# Shaping a minibinder for a YCII-related protein

The target is a YCII-related domain-containing protein from Actinomycetes, and the sequence used may represent a single domain of it. Its binding site combines the face of a helix with neighboring strands and loops.

Target sequence: MANPTHVLVHRYTPGTGPQEGTTELDAEMRVWAELDAQLRKAGQLVEGWALSDATATFGNTGTAASSQVVFALHAVAVDSDEAAQQLAARMPHLDYGSTTVHPVMS

Starting binder, 91 residues: RRRRRRRRRRDDERERRMSLLDLLLEYYESNEFDDEEARAIISAFRWFAASSPGSSSSEALRSIYEYLRERGFSSSLLFLIELAIWAARRR

The target helix presents nonpolar Leu25, Met29, Trp32 and Ala33 among charged Glu28, Asp36 and Arg40. The binder's helix 1 lies against it, while helix 4 also reaches the target strands around Gly48 and Phe71.

All structures and outcomes described here are computed, and none comes from a laboratory assay. Each design is made from, and compared with, the best one so far, called the template.

## Design 1

Leu80→Tyr, in helix 4, is predicted to be harmless but no improvement. Leucine touches target Trp32, Ala33 and Asp36. Tyrosine keeps the first two and trades Asp36 for Met29, hydrogen bonding to its backbone. The gain and loss may simply cancel, and the starting binder remains the template.

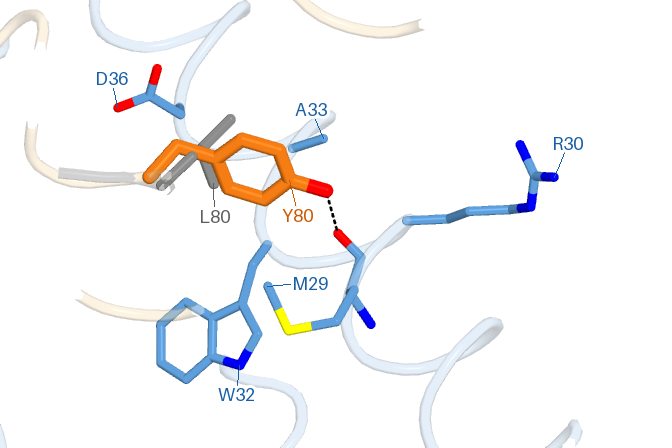
Leu80→Tyr near target Met29, Trp32, Ala33 and Asp36, with the old side chain gray, the new one orange and target residues blue. Dashes in these pictures mark polar contacts in a single prediction; the text goes by what most predictions agree on, which may be fewer bonds.

## Design 2

With Leu20→Ile + Leu83→Ile, the binder is predicted to bind more tightly. In helix 1, residue 20 shifts from target Leu25 to Met29. In helix 4, residue 83 keeps target Trp32 and Phe71 and also reaches Met29, although binder Leu80 loses target Asp36.

Isoleucine branches closer to the backbone than leucine and may fit better around the flexible methionine. Neither edit can be credited alone, and both enter the template.

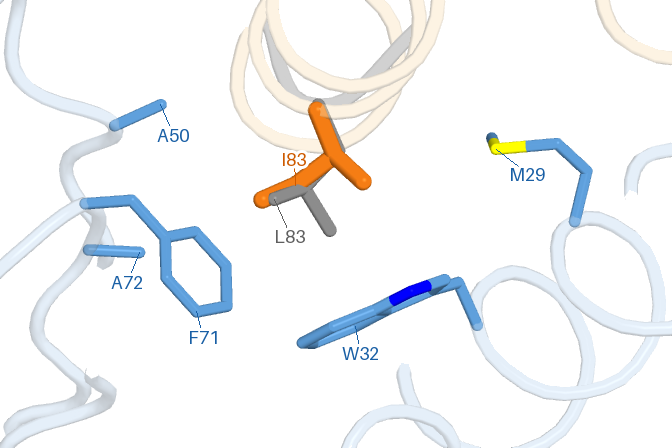
Leu83→Ile beside target Met29, Trp32 and Phe71.

## Design 3

Ala87→Arg, in helix 4, weakens the modelled interaction. Alanine touches only target Leu25, whereas arginine adds Met29, a salt bridge to Glu28 and a hydrogen bond to Tyr96. However, binder Arg90 loses its own bridge to Glu28 and its packing against Tyr96. The two arginines appear to compete for the same partners, and the edit is dropped.

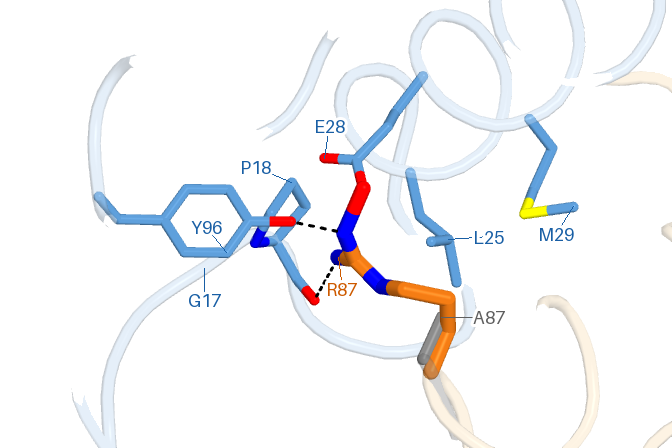
Ala87→Arg among target Leu25, Glu28, Met29 and Tyr96.

## Design 4

Tyr27→Phe + Leu77→Ile + Leu80→Trp + Glu82→His is strongly disfavored by the calculation. Without its hydroxyl, residue 27 in helix 1 loses hydrogen bonds to target Asp36 and Arg40. In helix 4, His82 lacks glutamate's hydrogen bond to the backbone of target Ala50, Ile77 makes no lasting contact, and Trp80 engages target Met29 much as tyrosine did.

The lost polar bonds are a plausible cause, though the edits cannot be separated. None is kept.

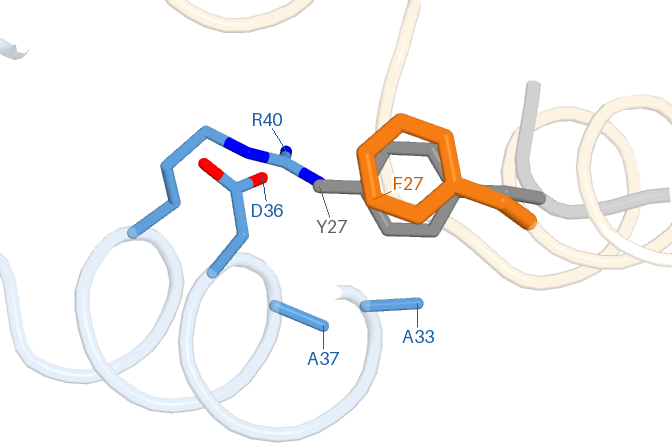
Tyr27→Phe opposite target Ala33, Asp36, Ala37 and Arg40.

## Design 5

Tyr27→Trp is predicted to be harmful. The larger ring still lies along the target helix and hydrogen bonds to the backbone of Ala33, but it gives up tyrosine's bonds to Asp36 and Arg40 and its contact with Ala37. Extra aromatic surface seems a poor substitute for a well-placed hydroxyl, so Tyr27 stays.

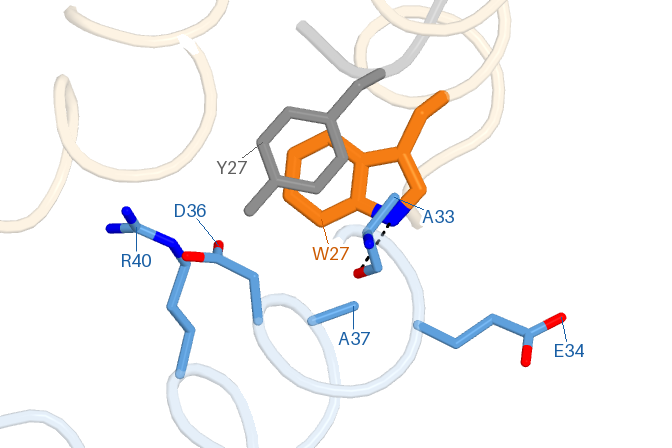
Tyr27→Trp with target Ala33, Asp36, Ala37 and Arg40.

## Design 6

Ser76→Met + Leu77→Gln leaves predicted binding about the same. In the loop before helix 4, Met76 preserves the backbone hydrogen bond to target Arg40 and adds Val46 to its target neighbors Leu45 and Glu47. Residue 77 still only grazes Arg40. Binder Ser75 loses a hydrogen bond to target Glu47, and binder Phe79 loses target Trp32, perhaps offsetting the gain. The template is unchanged.

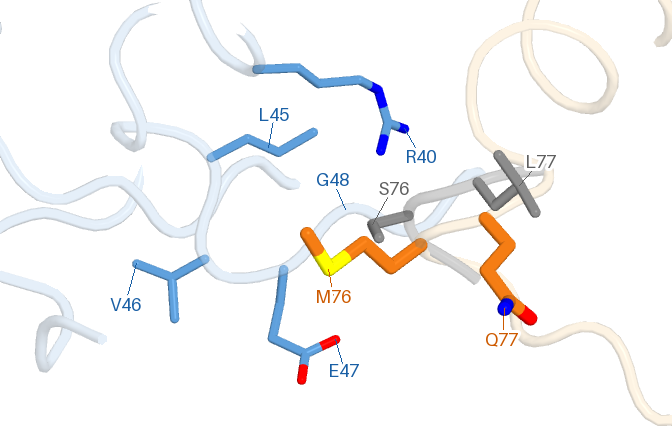
Ser76→Met + Leu77→Gln near target Arg40, Leu45, Val46 and Glu47.

## Design 7

Arg89→Gln, at the end of helix 4, is neutral in the calculation. Arginine merely brushes target Ser52, and glutamine finds no stable partner, suggesting a peripheral position. Binder Ser75 and Phe79 lose contact with target Trp49 and Trp32, respectively, at no evident cost. The edit is not adopted.

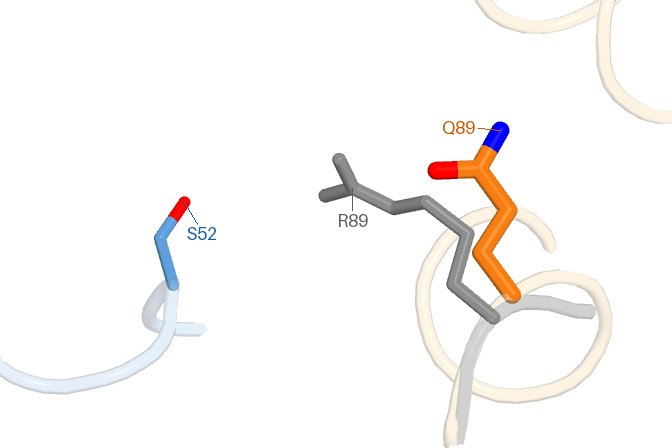
Arg89→Gln near target Ser52.

## Design 8

With Arg17→Leu + Ser76→Phe + Leu77→Ile + Glu82→Arg, the binder is predicted to bind far more weakly. In helix 1, Leu17 forfeits arginine's salt bridge to target Asp26, its hydrogen bond to the Gly21 backbone and its contacts with Thr22 and Thr23. Phe76 rests against target Arg40 but loses the backbone bond to it, along with Leu45 and Glu47. Arg82 lacks the bond to target Ala50, and Ile77 remains marginal.

Binder Phe33 gains target Ala37 and Lys41, apparently too little to repay such scattered losses. All four edits are discarded.

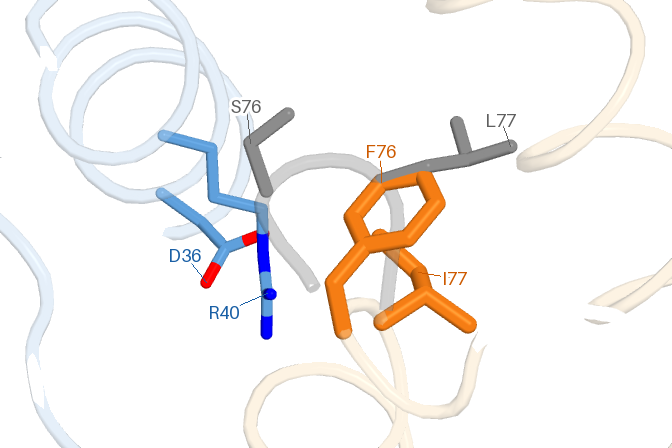
Ser76→Phe + Leu77→Ile near target Asp36 and Arg40, with the old binder superimposed on the new pose.

## Design 9

Ser76→Thr strengthens the modelled interaction. Threonine retains serine's contacts with target Arg40, Leu45 and Glu47. It adds a hydrogen bond to Glu47 and bonds to the backbone of target Gly48 through both its side chain and its own backbone. The extra methyl group may hold the hydroxyl and the loop in a shape that suits the strand. Thr76 joins the template.

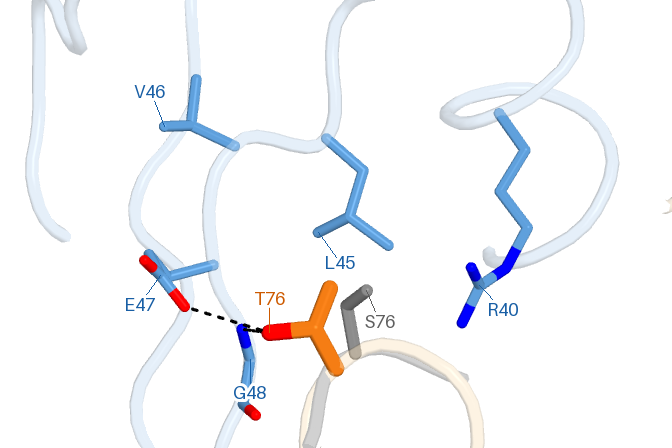
Ser76→Thr beside target Arg40, Leu45, Glu47 and Gly48.

## Design 10

Tyr27→Val is disfavored by the calculation. In this template, tyrosine spans target Ala33, Asp36 and Ala37, hydrogen bonding to Asp36 and the Ala37 backbone. Valine reaches only Ala33, and contacts also shift at binder Leu80 and Arg90. The position probably needs both length and a polar tip, and tyrosine is retained.

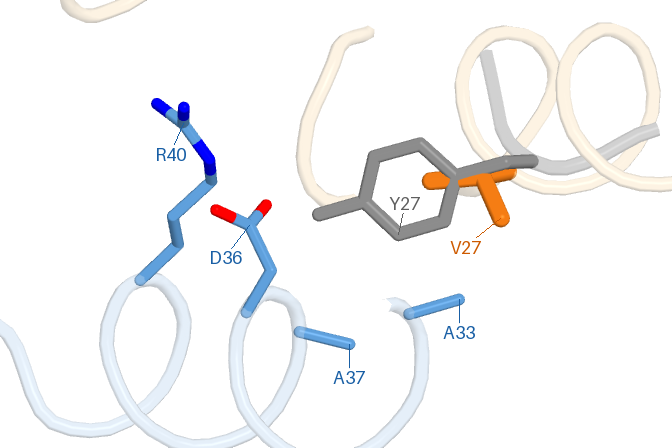
Tyr27→Val facing target Ala33, Asp36 and Ala37.

## Design 11

Met18→Leu + Ala38→Gly + Ser58→Leu + Glu82→Ser makes little difference to predicted binding. The first three positions, in helices 1, 2 and 3, have at most fleeting contact with the target. Ser82 loses the hydrogen bond to target Ala50, and binder Leu80 loses target Met29. Unless another edit compensates, the Ala50 bond appears dispensable. The template stands.

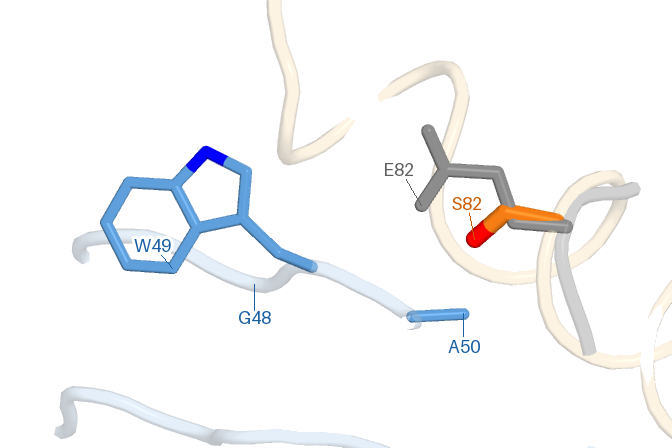
Glu82→Ser alongside target Gly48, Trp49 and Ala50.

## Design 12

Glu32→Phe + Ala38→Gly + Ser57→Leu + Glu82→Ala is predicted to be helpful. Two previously unengaged positions now reach the target. Loop residue Phe32 replaces binder Phe33 against target Arg40, and Leu57 in helix 3 meets target Glu20. Gly38 makes no contact, and Ala82 only skims target Ala50. Binder Tyr27 exchanges its bond to target Ala37 for one to Arg40, while binder Ala87 loses target Leu25.

Aromatic rings can stack on arginine, and leucine can cover glutamate's nonpolar stem. Either could explain the gain, but neither is isolated. All four edits are carried forward.

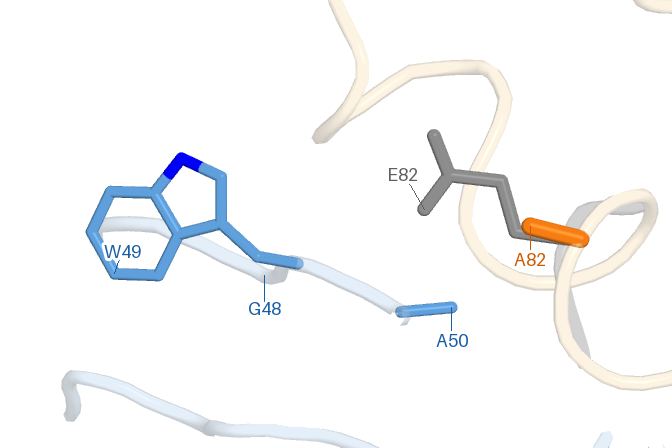
Glu82→Ala alongside target Gly48, Trp49 and Ala50.

## Design 13

After Arg16→Glu + Leu57→Met, the modelled interaction is about as strong as before. Residue 16 in helix 1 loses target Gly21, and binder Arg91 loses its backbone bond to target Gly15, so neither contact seems essential. Methionine covers target Glu20 as leucine did. Neither edit is kept.

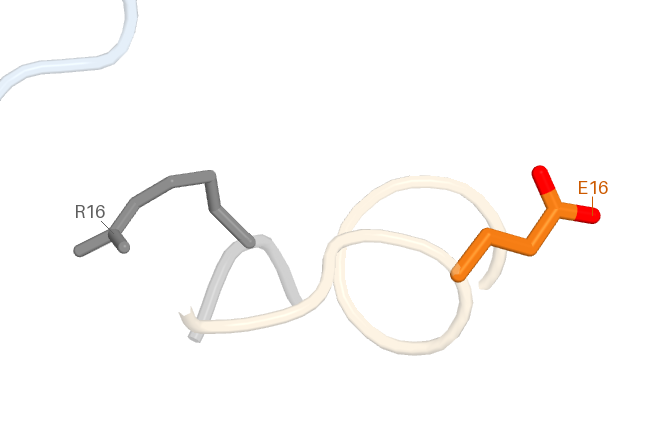
Arg16→Glu, with the old binder superimposed on the new pose and no target residue near enough to draw.

## Design 14

Ser75→Pro is predicted to be harmless, without clear benefit. Serine lightly touches target Gly48 and Trp49, whereas proline settles against Trp49. The loop evidently accommodates the rigid ring, but the added contact may be too small to matter. The template keeps serine.

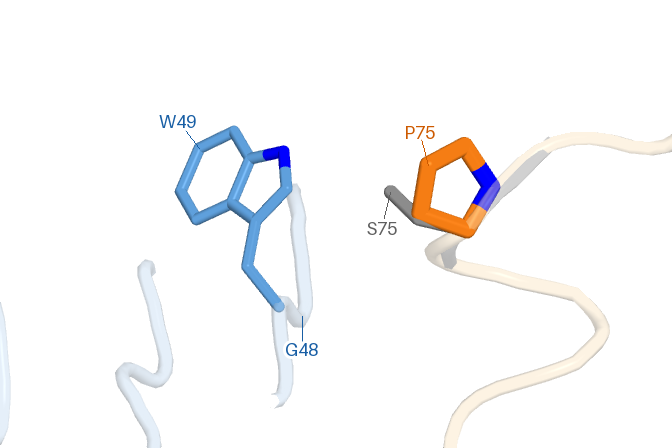
Ser75→Pro next to target Gly48 and Trp49.

## Design 15

Arg16→Ile + Asn31→Ile + Leu57→Asn + Phe79→Pro makes the modelled interaction much weaker. In helix 4, Phe79 nestles among target Trp32, Gly48, Trp49, Ala72 and His74, of which proline retains only Gly48. Binder Thr76 also loses target Glu47, and binder Tyr27 its bond to target Arg40. Both isoleucines are marginal, while Asn57 adds a hydrogen bond to target Glu20.

Proline is the likeliest cause, since it removes a large ring and constrains the backbone, but it is not tested alone. The set is rejected.

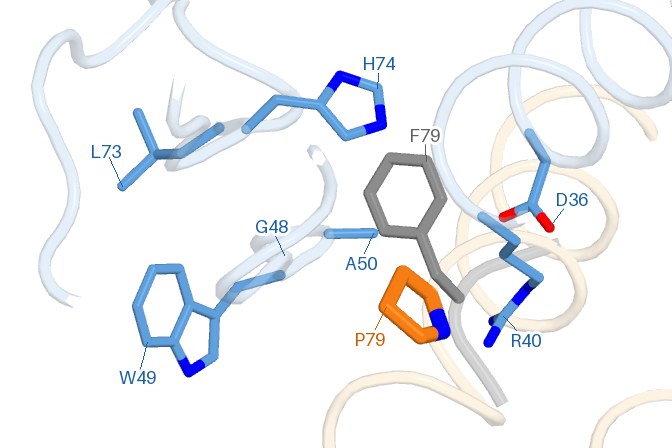
Phe79→Pro near target Gly48, Trp49, Ala50 and His74.

## Design 16

Leu23→Ile + Phe48→Tyr + Ser58→Leu + Leu77→Glu is neither favored nor disfavored by the calculation. In helix 1, residue 23 keeps target Arg30 and adds Asp26 and Met29, and binder Ala87 regains target Leu25. Binder residues 48 and 58 stay off the interface, with 77 at its rim. The contacts do not explain why nothing is gained, and the template is unchanged.

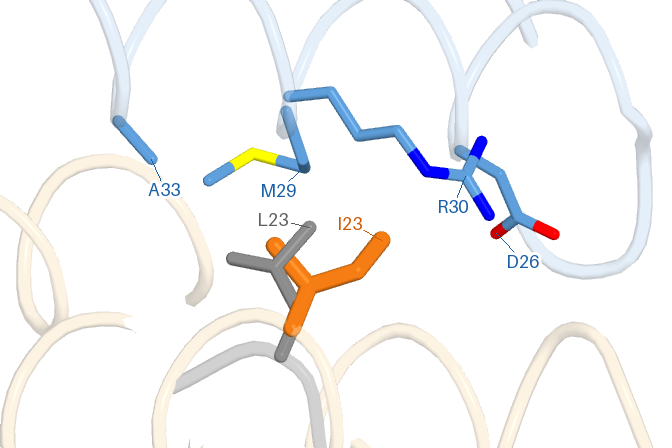
Leu23→Ile beside target Asp26, Met29 and Arg30.

## What the target wants from a binder

Design 12 is the best overall and is predicted to bind far more tightly than the starting binder. It carries Leu20→Ile + Glu32→Phe + Ala38→Gly + Ser57→Leu + Ser76→Thr + Glu82→Ala + Leu83→Ile.

Final sequence: RRRRRRRRRRDDERERRMSILDLLLEYYESNFFDDEEGRAIISAFRWFAASSPGSSLSEALRSIYEYLRERGFSSTLLFLIAIAIWAARRR

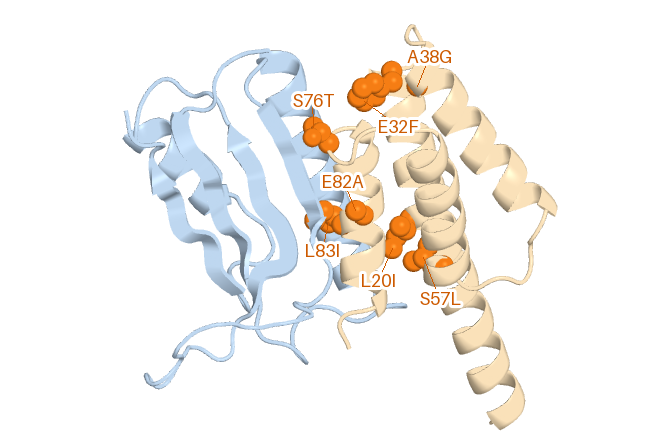
The final complex, with the target pale blue, the binder pale orange and side chains that differ from the start as orange spheres.

The predictions favor a nonpolar face on binder helix 4, where Phe79, Leu80, Ile83 and Trp86 together cover target Met29, Trp32, Phe71 and the adjoining strands. Aliphatic residues at binder positions 20, 23 and 57, and an aromatic ring at 32, extend that surface, though these were changed only in combinations.

Around this core, the calculation prefers precisely placed polar groups: Thr76 against target Glu47 and Gly48, Tyr27 against target Asp36 and Arg40, and Arg90 against target Glu28 and Tyr96. Small side chains are tolerated at binder position 82, and positions 75, 77 and 89 accept some variation.

The predictions argue against replacing Tyr27 or placing a competing arginine at 87. Less certainly, because the evidence comes from combined edits, they also discourage proline at 79, phenylalanine at 76, histidine or arginine at 82, and the removal of Arg17.